The target is a bacterial acylphosphatase: MAHKPPIARRFLVRGRVQGVGYRYFAQRAANELGVTGFARNLDDGRVEVYAVGPEDKLSQLAGLLHRGPRWADVRGVEEKEAAVQQYGSFRIEA

The starting binder is a nanobody, numbered sequentially along its chain: EVQLVESGGGVVQPGGSLRLSCAASGFPVRYAEMYWYRQAAGIERELIASITIGGSTNYVDSVKGRFTISRDNSENTMYLQMNSLRAEDTGLYYCTAELDEYYLPPGTDEYGYWGQGTLVTVSS

The predicted pose of the binder on its target:
């Protein structure tokens, strides 16, 4: 596990996902998994999650993002490879 | 305790105006990202407008130029000014807020809050 370099993924979450606490849900999930990056709202109503960590942890994060918090209605999560950028934590961006 | 209470809905003719209010308690509106959703009969709730902590606003295309989201920190209230109303604007309007843990009880998993809604009817 510790021998594999971290990778980065970008998740684009669609549905009723803004105004429901989604970014804070993502931050809690990322912190518990030791994943860094950010979550932000997009102008089109989606939530973008950029995440850096071991592949198995990002797979676990993806599962949590498909579920979302209580008031969310997640109708799709698009996953893309992304360039690794260093973050000290998982942040919420406006 | 965090609460959001909508008011200002009513019956109005096409082309008319309404101003919705979302009175907040338990947190200052300037420090939350806040949103308006609406729900027409038989349709899922849809996001129509948002305002960030920094005051930036965003609107779906169907309301751009007609609706304006704003907030008044002294009254701790968010508003939706709705002009040039159309029949398709009829629905139940909800405000929401996203709060960080500073404003929430320790250990809470709930960061998104909703009001109960206020009804807007646009009819001849």

All structures and effects on binding here are a computational model's plausible guesses, and none has been measured.

## Step 1: Y35 and E98

The binder's Y35 rests against target Q18 and G19 and hydrogen-bonds to N41. Its E98 hydrogen-bonds to the target backbone at G19, V20 and G21 and forms a salt bridge with R23. What happens with Y35->G and E98->R?

The pair is predicted to weaken binding greatly, leaving no reliable bound structure. Glycine removes the ring, and arginine brings a positive charge toward target R23, so either could be responsible.

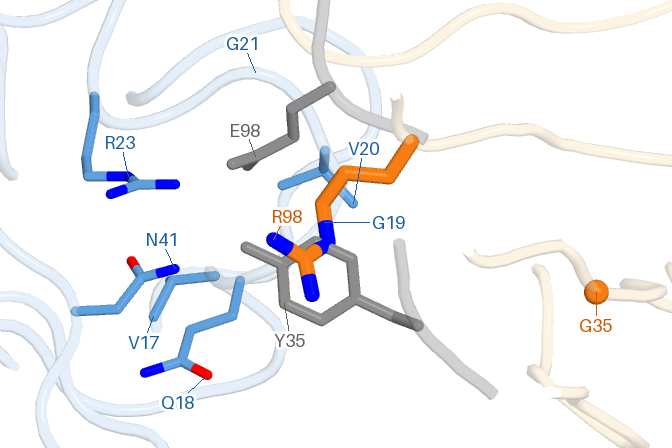
E98->R and Y35->G near target Q18 to G21, R23 and N41, with old side chains in gray, new ones in orange and target residues in blue. Here and below, any dashes link polar atoms that lie close in one sampled model; only those that persist from model to model count as bonds in the text.

## Step 2: Three acidic residues

In the binder's CDR3 loop, E98, D109 and E110 pair with target R23, R28 and R70, respectively. How does the design fare with E98->T, D109->E and E110->Y?

It becomes a far poorer predicted binder, with no clear placement on the target. Removing two negative charges that face arginines is a likely cause.

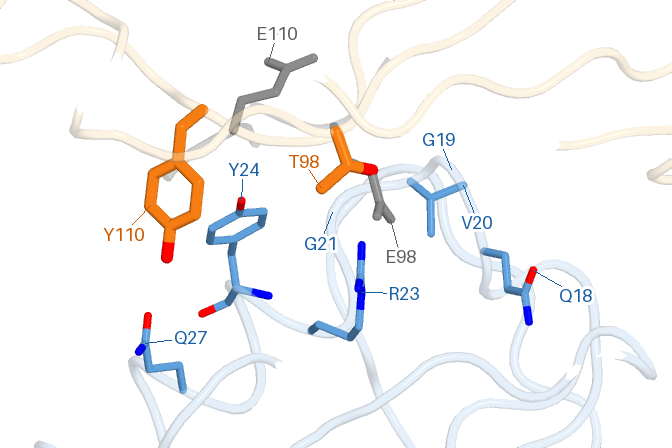
E98->T and E110->Y, overlaid on the earlier pose, with target Q18 to G21, R23 and Y24.

## Step 3: E110 and G112

Binder E110 pairs with target R70, while G112 just grazes target V20, G21 and W71. What do E110->M and G112->N do?

Predicted binding weakens sharply, and the bound arrangement is uncertain. Methionine cannot form the salt bridge, and asparagine may crowd a spot where glycine fits.

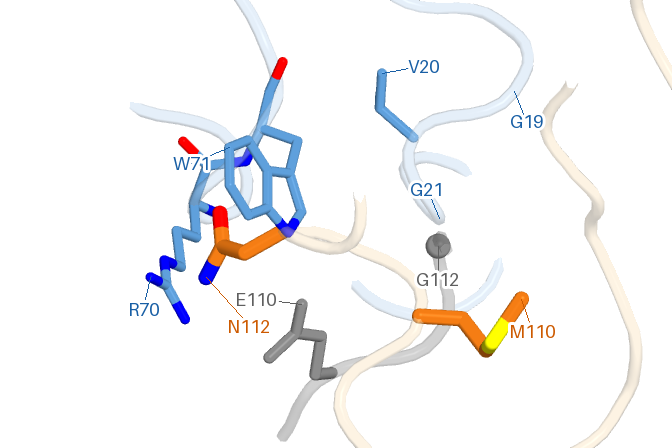
E110->M and G112->N, overlaid on the earlier pose, with target V20, G21, R70 and W71.

## Step 4: T96 and L99

The binder's T96 hydrogen-bonds to the backbone of target G19, and its L99 brushes target Y24. What follows from T96->Q and L99->S?

The result is a much poorer predicted binder whose contacts cannot be trusted. Glutamine may be too long to reproduce threonine's hydrogen bond, though the serine could also contribute.

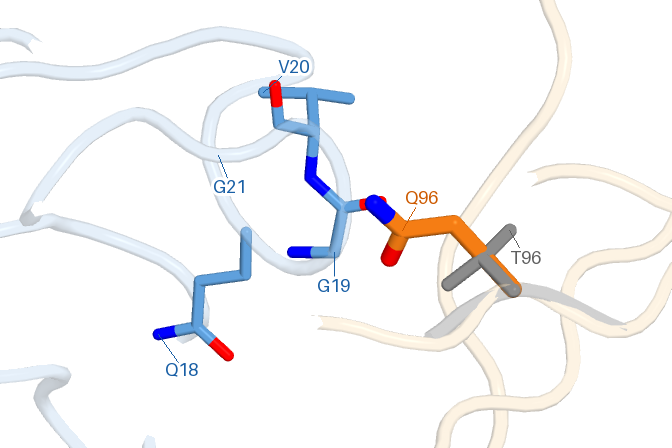
T96->Q, overlaid on the earlier pose, beside target Q18 to G21.

## Step 5: E98 and E110

Binder E98 holds the target's G19 to G21 backbone and R23, and binder E110 reaches target R70. What is the effect of E98->W with E110->S?

These changes are predicted to weaken binding severely, and no convincing complex emerges. Both charges are gone, and tryptophan probably fits badly where a carboxylate accepts hydrogen bonds.

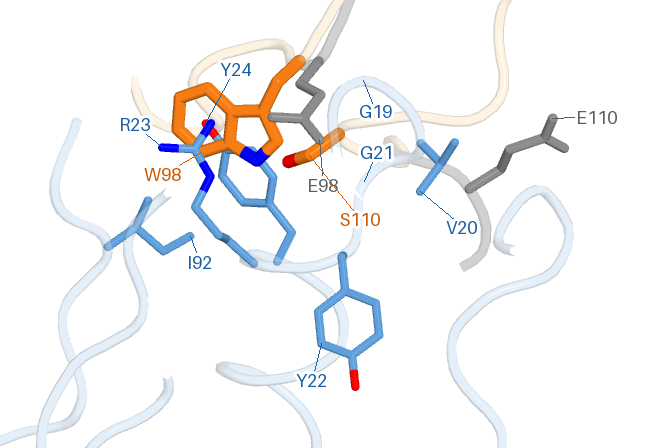
E98->W and E110->S, overlaid on the earlier pose, with target G19 to Y24.

## Step 6: E98, L99 and E110

The same two glutamates bridge to target R23 and R70, and binder L99 lightly touches target Y24. How do E98->W, L99->M and E110->Y compare with the working design?

They give a far poorer predicted binder with no dependable pose. Larger, greasier side chains apparently cannot stand in for the charged contacts.

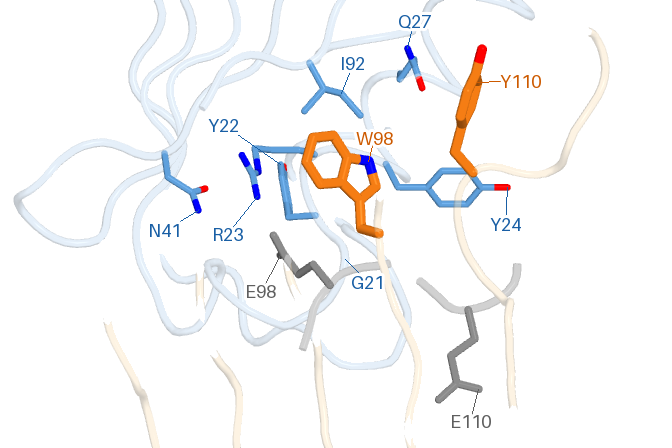
E98->W and E110->Y, with target G21 to Y24, Q27 and N41.

## Step 7: L99 and E110

Suppose E98 stays, and the binder takes L99->I, at the light contact with target Y24, and E110->Y, at the salt bridge with target R70. Which way does the prediction go?

Binding is predicted to be much weaker, again without a reliable structure, so the starting sequence remains the working design. The lost charge may matter, or the branching of isoleucine close to the backbone may disturb the loop.

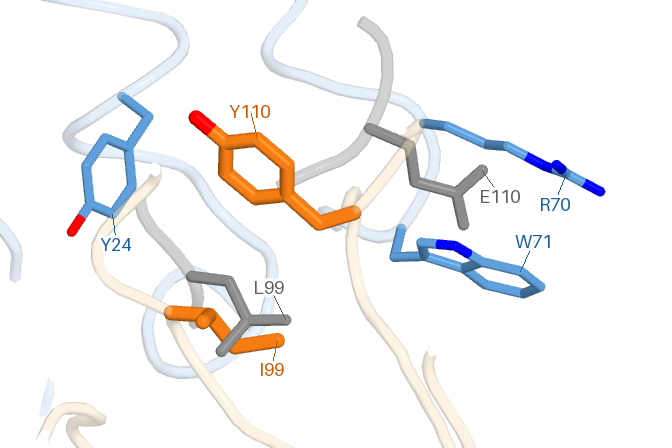
E110->Y and L99->I, overlaid on the earlier pose, with target Y24, R70 and W71.

## Step 8: N58 and E101

In the binder's CDR2, N58 lies against target D43 and hydrogen-bonds to its backbone. In CDR3, E101 has no consistent partner. What comes of N58->R and E101->P?

The pair is predicted to strengthen binding, and both changes enter the working design. R58 forms a salt bridge with target D43, and P101 settles against target Y24. Elsewhere, binder E44 pairs with target R75 and binder Y111 meets target F25, while binder T108 loses its backbone hydrogen bond to target R28. The new charge pairs and the added packing could each help.

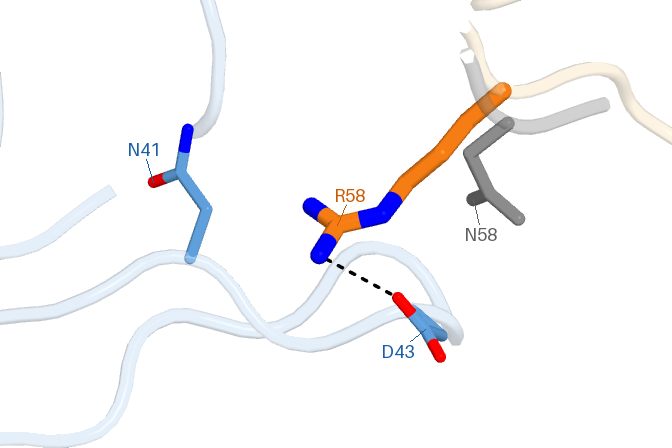
N58->R beside target N41 and D43.

## Step 9: E33, Y102 and Y111

Binder E33, in CDR1, pairs with target R23. Binder Y102 has no lasting contact, and Y111 lies against target Y24 and F25. What do E33->D, Y102->S and Y111->F bring?

They make a better predicted binder, which becomes the working design. D33 keeps the salt bridge, S102 still has no steady partner, and F111 nestles among target G21, Y24, F25 and R28. Binder E98 picks up packing with target Y24, and binder T108 regains its bond to target R28. Dropping the hydroxyl may let the ring sit more snugly, but the three changes share the credit.

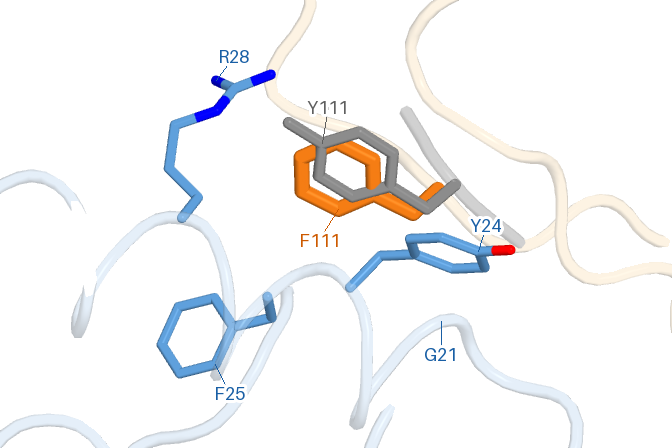
Y111->F among target G21, Y24, F25 and R28.

## Step 10: E98, F111 and G112

Binder E98 grips the target's G19 to G21 loop, F111 covers the adjoining target helix, and G112 skims target V20, G21 and W71. What if they change by E98->L, F111->L and G112->T?

Predicted binding falls steeply, and the binder cannot be placed with confidence. Leucine's side chain cannot make the polar contacts of E98, and the lost ring and added threonine may worsen the fit.

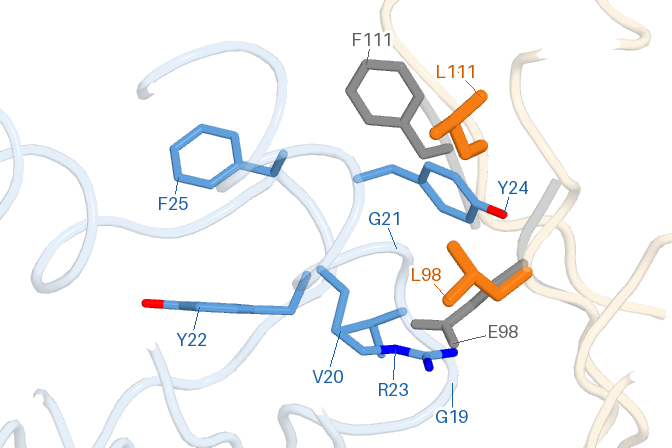
E98->L and F111->L, overlaid on the earlier pose, with target G19 to F25.

## Step 11: L99 and G107

Binder L99 makes only glancing contact with target Y24, and binder G107 has no regular partner. Do L99->P and G107->D make a difference?

They are predicted to strengthen binding, and the working design takes both. The contacts do not explain why: P99 still only grazes target Y24, D107 gains no steady contact, and binder D100 stops packing against that tyrosine. Proline may stiffen the loop in a useful shape, or the added negative charge may suit this arginine-rich surface.

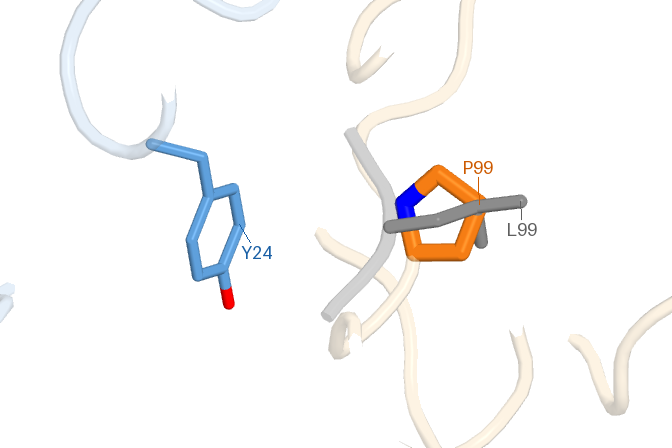
L99->P beside target Y24.

## Step 12: P101 and F111

Binder P101 rests on target Y24, and binder F111 touches target G21, Y24, F25 and R28. How do P101->F and F111->Y fare?

This is a far poorer predicted binder, although its contacts look sound. F101 lies against target Y24 and adds a backbone hydrogen bond to it, Y111 keeps the same neighbours, and binder R45 no longer sits close to the like-charged target R16. The cost may lie in losing proline's rigidity or in accommodating the hydroxyl.

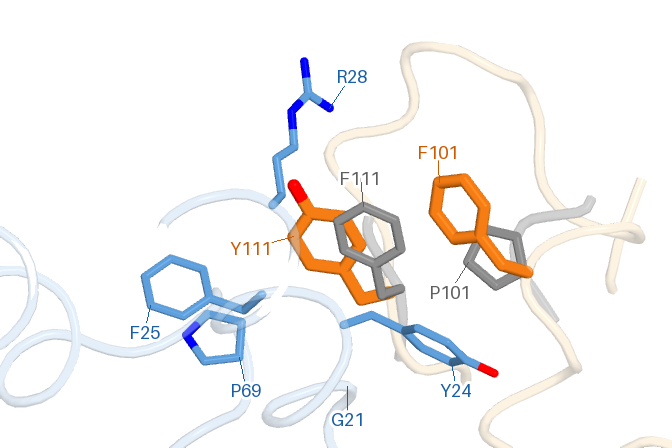
F111->Y and P101->F, with target G21, Y24, F25 and R28.

## Step 13: E98, P99 and G112

Binder E98 bonds to the target's G19 to G21 backbone, P99 brushes target Y24, and G112 lies at the edge of target V20, G21 and W71. What results from E98->P, P99->N and G112->K?

A large loss of binding is predicted, with no trustworthy pose. Proline cannot replace the carboxylate, and lysine probably adds unwelcome bulk and positive charge.

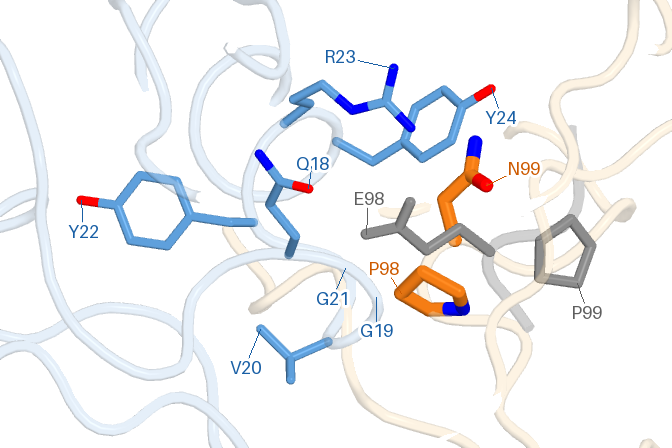
E98->P and P99->N, overlaid on the earlier pose, with target Q18 to Y24.

## Step 14: E98 and T108

Binder E98 engages the target loop and R23, while the backbone of binder T108 hydrogen-bonds to target R28. Where do E98->L and T108->W lead?

They lead to a much poorer predicted binder whose position is unresolved. Losing the polar contacts of E98 is the simplest explanation, though the bulky tryptophan may add to it.

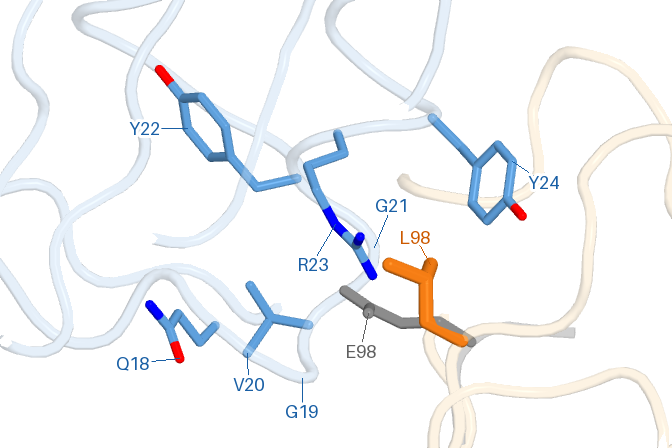
E98->L, overlaid on the earlier pose, with target Q18 to Y24.

## Step 15: D33 and G112

Binder D33 pairs with target R23, and binder G112 just reaches target V20, G21 and W71. What happens when D33->T removes one acid and G112->D adds another?

The exchange is predicted to weaken binding greatly, and no reliable complex forms in the model. Threonine gives up the salt bridge, and position 112 may lack room for a side chain of any charge.

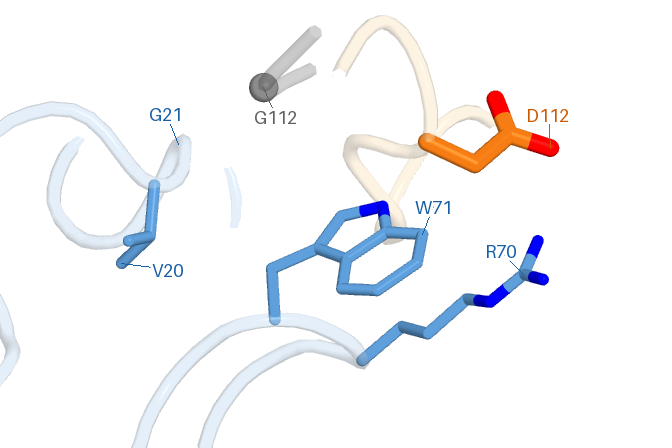
G112->D, overlaid on the earlier pose, with target V20, G21, R70 and W71.

## Step 16: D33, R58 and T108

The binder's D33 and R58 form salt bridges with target R23 and D43, and its T108 backbone bonds to target R28. How does it respond to D33->E, R58->Y and T108->A?

Predicted binding is far weaker. E33 and A108 preserve their contacts, but Y58, though still against target D43, trades the salt bridge for a hydrogen bond to its backbone. Packing is also lost between binder E98 and target Y24, and between binder F111 and target G21. The missing charge pair and a looser fit are plausible causes.

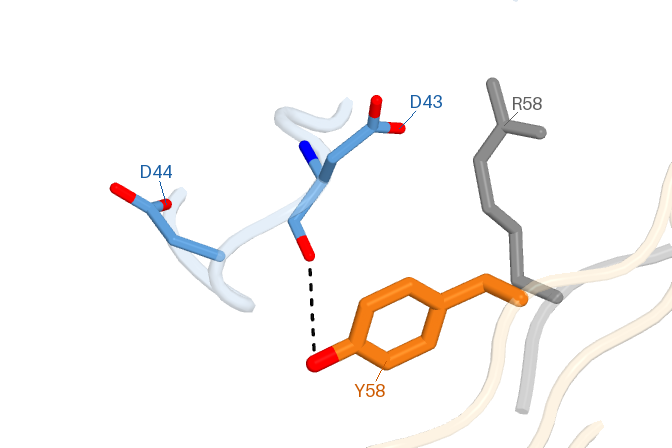
R58->Y beside target D43 and D44.

## Step 17: D33, E98 and F111

Binder D33 and E98 both pair with target R23, E98 also holds the target's loop backbone, and binder F111 lies on the target helix. What do the conservative changes D33->N, E98->D and F111->Y do?

They yield a far poorer predicted binder with no well-defined pose. Asparagine loses a charge, and aspartate may be too short to reach both the backbone and the arginine.

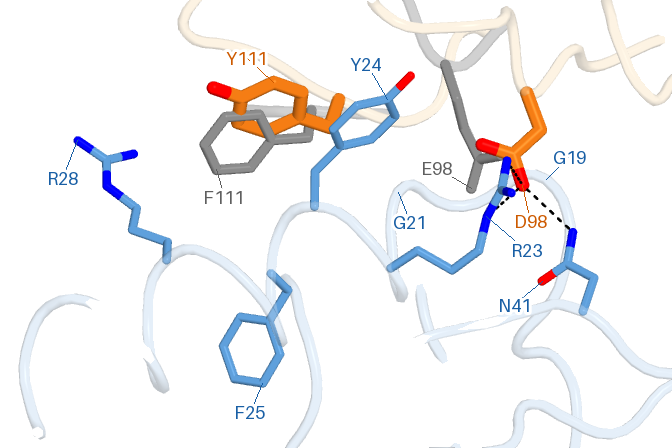
E98->D and F111->Y, with target G19, G21, R23, Y24, F25 and R28.

## What the predictions favor

The best design carries E33->D, N58->R, L99->P, E101->P, Y102->S, G107->D and Y111->F. It is a far better predicted binder than the start, with a confidently modelled interface.

Its sequence is: EVQLVESGGGVVQPGGSLRLSCAASGFPVRYADMYWYRQAAGIERELIASITIGGSTRYVDSVKGRFTISRDNSENTMYLQMNSLRAEDTGLYYCTAEPDPSYLPPDTDEFGYWGQGTLVTVSS

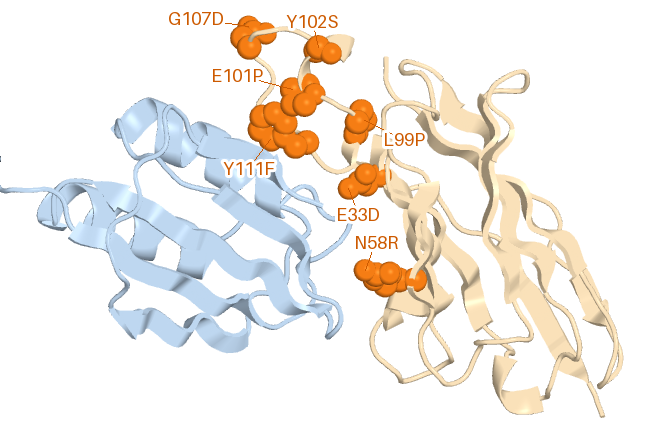
The whole final complex, with the target in pale blue, the binder in pale orange and the side chains that differ from the start as orange spheres.

The predictions favor a binder that grips the target's Q18 to G21 loop through backbone hydrogen bonds, here from Y37, T96 and especially E98. Around that core they favor matched charges: acids at binder positions 33 and 98 for target R23, glutamate at 44 for target R75, and arginine at 58 for target D43.

Rings supply much of the packing. Binder F111 and P101 cover the target helix around Y24, binder Y35 lies on target Q18 and G19, and binder W114 meets target R16, V20 and W71. Prolines at binder positions 99 and 101 may also steady CDR3.

The predictions argue against replacing the binder's E98, adding a side chain at G112, or removing the charge at 33, 58 or 110, although the E110 salt bridge is absent from the final model. Every such variant is a much poorer predicted binder, but each carries other changes too, so these cautions are inferences from combinations.